Our target was a bacterial FeoB-type G domain-containing protein, with this sequence: MNIVLVGNPNVGKSVIFNALTGKYVTVSNYPGTTVEVAKGVGKFSGHTLSVIDTPGVNSLTAHSEDEKVTKDILSRSDISAIVQVADSKNMKRSLLLTLELMELNIPLVLNLK

We began with a minibinder of 75 residues: MSKKDEIYTAKTKKGIIMIVRISEGGDLNIFISAEMKLDDIIEFLKEIREKTTNKDIKKKLSKAIKLFEEAKKLQ

Backbone model:
């Protein structure tokens, strides 16, 4: 079960990543870039989760290297769900990203704090 | 006094299910299926706003609804 975490910068996405994964976490550069991507494995209700923590982005327009990496990860055909971590203090920024994620037609969980 | 989670469900015309879970602290978990449209989400959030008794949630919902409606108009 493959989960991709997405969110604007500084929304506390790492807290959700740590809650979903165990101690076996790797961080490496995305191929051909200097962008770090964290990957972890967790278990939830007897199911194994494979979790990819993408860099924080404000859009999927692919203007920055972080956005290009995030968009490329989200182009995979094997994503079970996207979990968007969002902060209601910056709701406009968060919901604009939500709209872009909805265009991907992948199951989406919006966690709005 | 609402001291427990509120859970709302709805179906779109095509039978697509949307689920929203609201904690006492105002945290929202919105489950959006792959085929859901912005109009479906706006309509559902408006329904939740009318049903919930949590004033802070009503404020969050009103702001989210306004932002989604503004985004729709600019398309």
């Amino acid at each position: 079960m493959n989960i991709v975490l997405v969110g604007n910068p500084n929304v506390g996405k790492s807290v959700i990543f740590n809650a979903l994964t165990g101690k076996y976490v790797t961080v490496s550069n995305y191929p051909g870039t200097t962008v770090e991507v964290a990957k972890g494995v967790g278990k939830f209700s007897g199911h194994t989760l494979s979790v990819i923590d993408t860099p924080g982005v404000n859009s999927l327009t692919a203007h920055s290297e972080d956005e290009k990496v995030t968009k490329d990860i989200l182009s995979r055909s094997d994503i079970s769900a996207i979990v968007q971590v969002a902060d209601s203090k910056n709701m406009k920024r968060s919901l604009l990203l939500t709209l872009e994620l909805m265009e991907l037609n992948i199951p989406l969980v919006l966690n709005l704090k | 006094m609402s001291k427990k989670d509120e859970i709302y469900t709805a179906k779109t015309k095509k039978g697509i299910i949307m689920i929203v879970r609201i904690s006492e602290g105002g945290d929202l978990n919105i489950f959006i299926s792959a085929e859901m449209k912005l109009d479906d989400i706006i309509e559902f959030l408006k329904e939740i706003r009318e049903k919930t008794t949590n004033k802070d949630i009503k404020k969050k919902l009103s702001k989210a609804i306004k932002l989604f409606e503004e985004a729709k108009k600019l398309q």

Let's start with the site, which combined a target strand, a helical surface and the loops beside them. The binder's third strand paired with the target strand, its L28, I30 and I32 forming backbone hydrogen bonds with the target's L112, L110 and L108, respectively. Just beyond, binder A34 met the target loop at N105 and I106. The binder's helices covered the largely hydrophobic helical surface. From the first, L38 and I41 lay against target L99 and M102, and from the second, K60, K63, L67 and F68 spanned target S88, M91, K92, L95 and L99.

Nothing you'll hear about was measured, since both the structures and the outcomes were computed. Each mutant was made from the best design so far, which I'll call the working design, and was compared with it. All mutations were in the binder.

## Mutant 1: L28Y/A71P

With L28Y/A71P, predicted binding was far weaker. L28 had paired with target L112, while A71, in the second helix, had only grazed target L99. The mutant could not be placed reliably on the target. A bulky tyrosine might have crowded the strand, or proline might have disrupted the helix, but we couldn't separate the two.

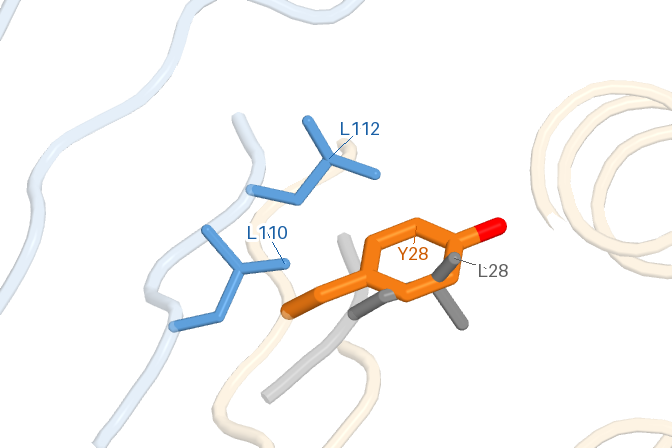
The L28Y site, with the old side chain in gray, the new one in orange, and target L110 and L112 in blue. Dashes in these pictures mark polar contacts in a single prediction; the text goes by what most predictions agree on, which may be fewer bonds.

## Mutant 2: A71I

A71I was predicted to impair binding severely. Where alanine had just reached target L99, isoleucine rested against L95, L96 and L99, and binder K63 gained a hydrogen bond to the backbone of target S88. Those added contacts did not explain the loss, though the larger, beta-branched residue may have strained the helix or its fit.

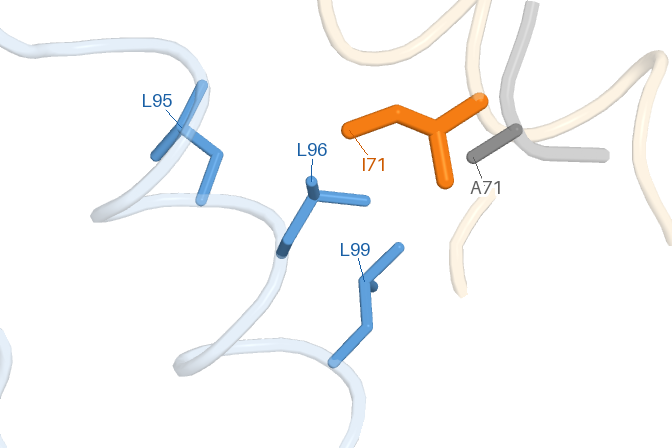
A71I beside target L95, L96 and L99.

## Mutant 3: K60D

Predicted affinity decreased sharply with K60D. The lysine, in the second helix, had touched target S88 and M91, and aspartate kept only M91. Shorter reach or reversed charge could have been responsible, as could aspartate's poor suitability for helices.

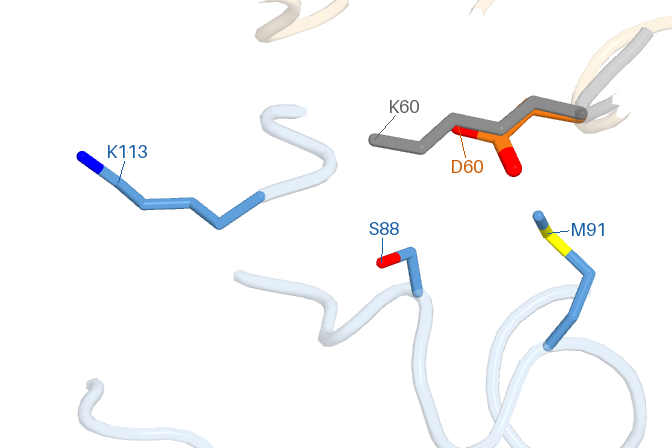
K60D with target S88, M91 and K113.

## Mutant 4: F31I/F68E

F31I/F68E was far inferior by the score. On the pairing strand, F31 had leaned on target V109, and in the second helix, F68 had covered target L95 and L99. No dependable arrangement emerged for the mutant. Putting a charge against those leucines was a plausible cost, but neither mutation was tested alone.

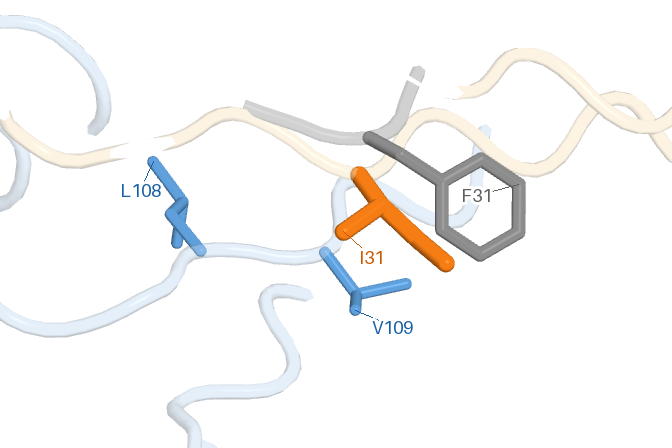
F31I near target L108 and V109.

## Mutant 5: A34P

A34P was predicted to improve binding greatly, and it became the working design. Proline kept alanine's contacts with target N105 and I106 and added P107, although binder I32 lost its packing against target L108. Proline's ring restricts the backbone, so it may have held the binder loop in a suitable shape while offering a compact nonpolar surface.

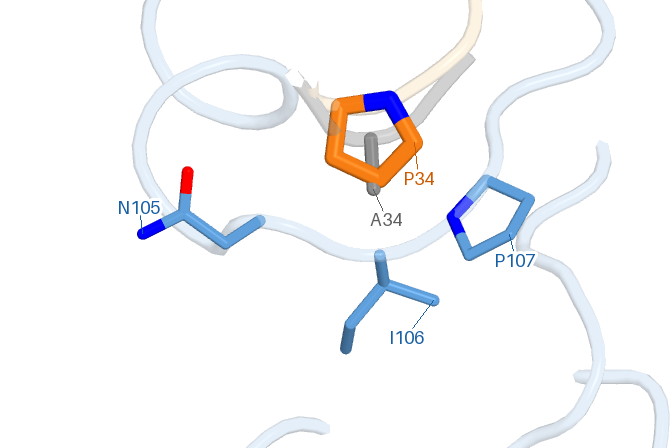
A34P with target N105, I106 and P107.

## Mutant 6: P34Y

Next came P34Y, and predicted binding was much weaker. Tyrosine retained target N105 but gave up I106 and P107. Binder F31 now met target P107, and binder K63 hydrogen-bonded to the backbone of target S88, without making up the difference. The loop seemed to suit a compact, rigid residue better than a large aromatic one.

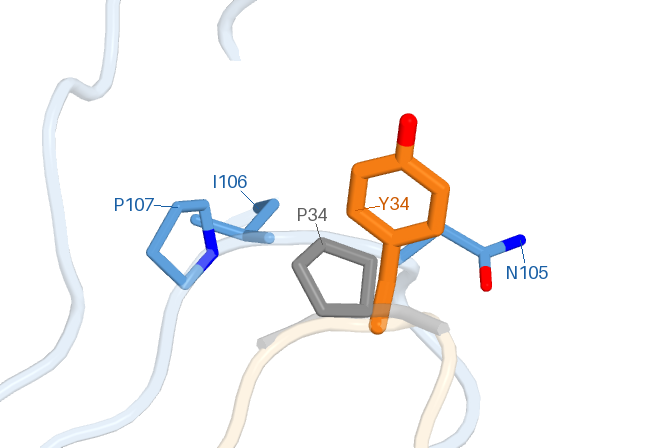
P34Y alongside target N105, I106 and P107.

## Mutant 7: K60R

K60R brought a large decrease in predicted affinity. In the working design, the lysine lay against target S88. Arginine hydrogen-bonded to S88 and to the backbone of target L112 and K113, so the contacts offered no clear explanation. Notice that keeping the positive charge was not enough, which suggested that lysine's size or flexibility mattered.

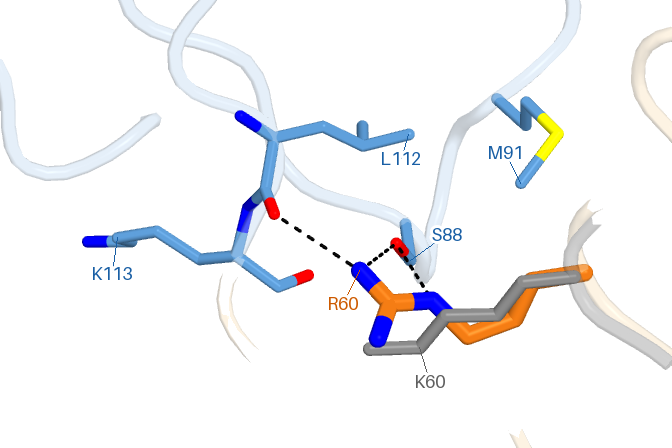
K60R among target S88, M91, L112 and K113.

## Mutant 8: L28R

L28R left predicted binding far weaker. Leucine had supplied both backbone pairing and side-chain contact with target L112, and with arginine the binder's placement became uncertain. A long, charged side chain was probably a poor partner for that nonpolar neighbor.

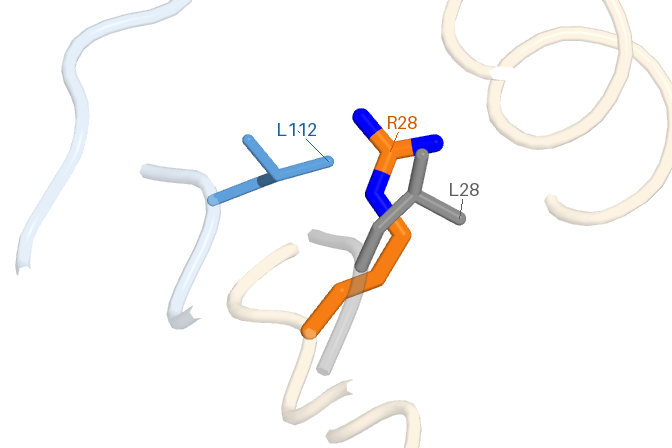
L28R next to target L112.

## Mutant 9: L28I/L67E

With L28I/L67E, predicted affinity was essentially unchanged, and neither mutation was kept. I28 preserved the backbone bond to target L112 but lost the packing. E67 still met target M91 and K92, though no longer L95. Elsewhere, binder N29 and A64 settled against target N111 and M91, respectively, and binder K63 hydrogen-bonded to the backbone of target S88. These gains may have offset the losses, and the positive K92 nearby may have made glutamate tolerable.

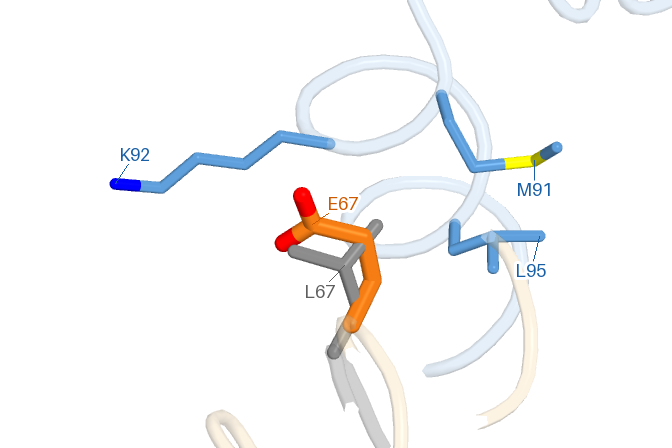
L67E with target M91, K92 and L95.

## Mutant 10: P34E/K60R

The pair P34E/K60R was predicted to impair binding heavily. It removed the proline facing target N105, I106 and P107 and the lysine beside target S88, and no trustworthy complex resulted. Since K60R had been costly on its own, we couldn't tell how much the glutamate contributed.

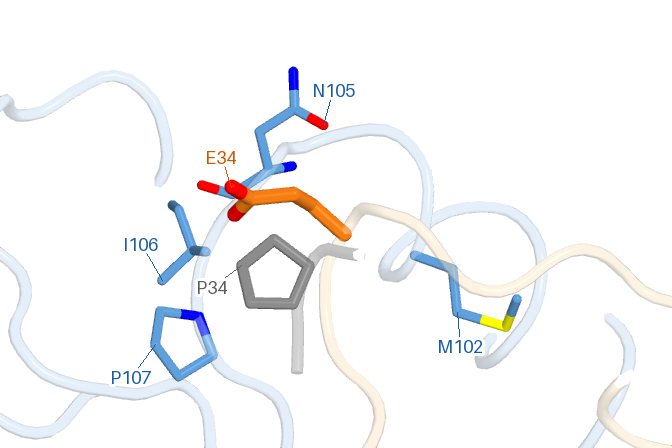
P34E near target M102, N105, I106 and P107.

## Mutant 11: N29S

N29S made little difference to predicted binding, so the working design stood. Asparagine, on the pairing strand, had hydrogen-bonded to target N111, whereas serine only brushed V109 and L110. That hydrogen bond therefore looked dispensable, perhaps because water could satisfy the same groups.

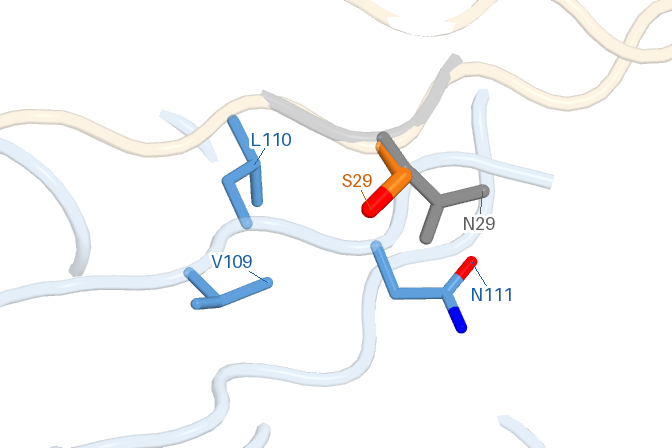
N29S beside target V109, L110 and N111.

## Mutant 12: I30F/P34I

For I30F/P34I, predicted affinity decreased steeply. I30 had sat in the middle of the pairing strand, bonded to and nestled against target L110, while P34 had fitted the target loop. The mutant's position was too uncertain for us to read its contacts. Crowding by phenylalanine, loss of proline's rigidity, or both could have been the cause.

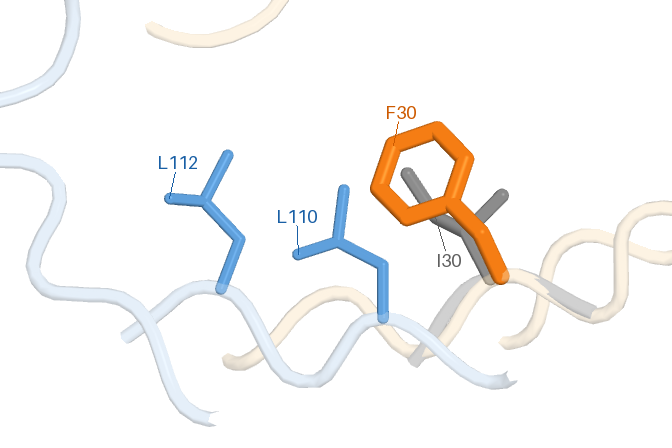
I30F with target L110 and L112.

## Mutant 13: L28I

On its own, L28I was about level with the working design by the score and was not adopted. Here isoleucine kept both the backbone bond and the side-chain contact with target L112, and binder N29 gained packing against target N111. An aliphatic residue of leucine's size apparently served about as well.

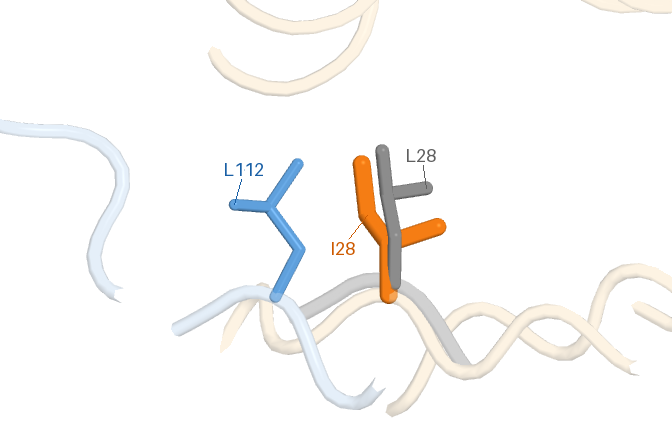
L28I beside target L112.

## Mutant 14: A64V

Predicted binding held steady with A64V, and alanine stayed. In the second helix, alanine had only skimmed target M91 and L95. Valine made fuller contact with both, and binder K60 reached target L112. There seemed to be room for a slightly larger residue, but no clear reward for filling it.

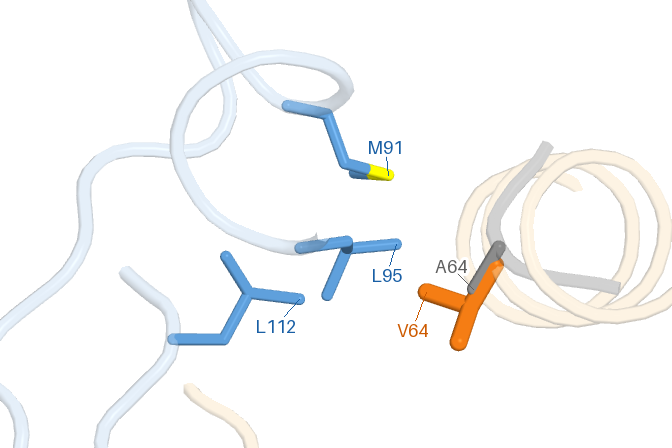
A64V with target M91, L95 and L112.

## Mutant 15: L28V

L28V was inferior by the score. Valine maintained the backbone bond to target L112 but lost the side-chain contact, while binder N29 gained packing against target N111. Valine may simply have been too short. Still, L28I/L67E had lost the same contact without a net penalty, so that explanation remained tentative.

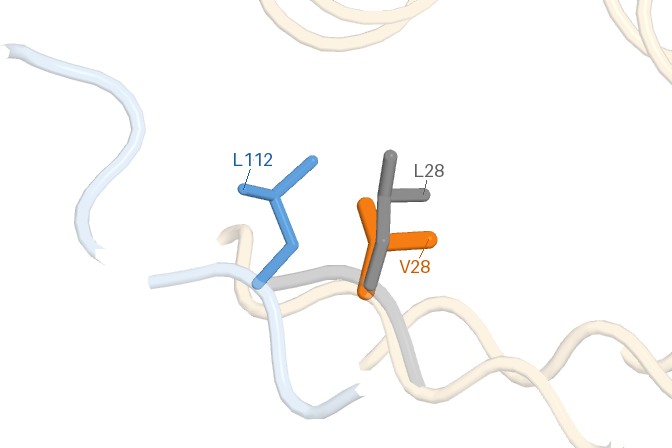
L28V next to target L112.

## Mutant 16: N29E/F31L

Predicted binding was weaker with N29E/F31L. Position 29 traded its hydrogen bond to target N111 for contact with V109. F31 had only lightly touched target P107, L108 and V109, and leucine lost P107, while binder I32 regained its packing against target L108. Serine had already dispensed with the N111 bond, so the new charge or the missing aromatic ring seemed a likelier cause.

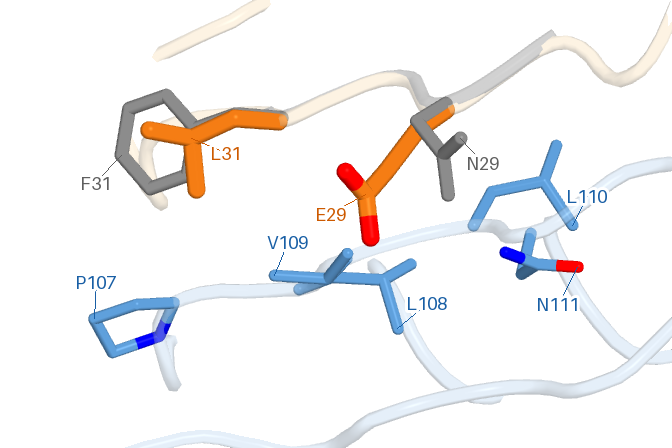
N29E/F31L along target P107, L108, V109, L110 and N111.

## Mutant 17: I7L/M36A

Predicted affinity increased with I7L/M36A, and both mutations entered the working design. Position 7, in the first strand, had no lasting contact with the target before or after. Loop position 36 only grazed target M102, whether methionine or alanine. Binder I32, however, recovered its packing against target L108. The benefit may have come indirectly, through the binder's own fold, and neither mutation could be credited alone.

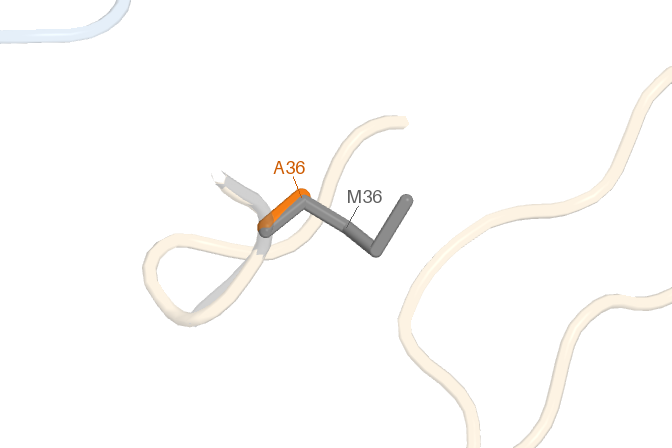
M36A, with no target residue near enough to be drawn.

## What this target wanted

The best design overall carried I7L/A34P/M36A. Its predicted binding was far stronger than that of the starting design, and its interface was modelled with confidence. Here is its sequence: MSKKDELYTAKTKKGIIMIVRISEGGDLNIFISPEAKLDDIIEFLKEIREKTTNKDIKKKLSKAIKLFEEAKKLQ

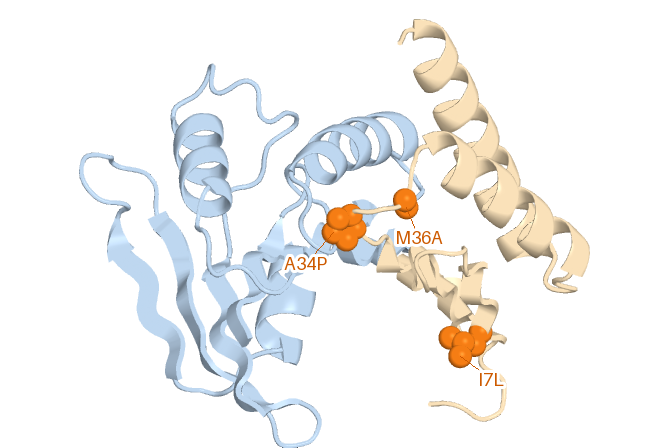
The whole final complex, with the target in pale blue, the binder in pale orange, and the side chains changed by I7L/A34P/M36A as orange spheres.

So what should you take away? The predictions favored a binder strand paired with target L112, L110 and L108, carrying aliphatic side chains at binder positions 28, 30 and 32. Position 28 did best with leucine or isoleucine, less well with valine and poorly with arginine. Position 29 accepted either asparagine or serine. At position 34, facing target N105, I106 and P107, proline gave the clearest gain from a single mutation.

Over the target's helical surface, the favored design kept hydrophobic L38, I41, L67 and F68, together with K60 and K63. Of these, only K60 was tested alone, and lysine was preferred to both aspartate and arginine. Binder position 64 tolerated alanine or valine, while position 71 did best as alanine.

The predictions argued against tyrosine at binder position 34 and isoleucine at 71. With less certainty, because the mutations came in pairs, they also argued against aromatic residues at 28 and 30, glutamate at 68 and proline at 71. Finally, extra contacts alone did not ensure stronger predicted binding, and changes with little direct contact, such as I7L/M36A, were worth testing.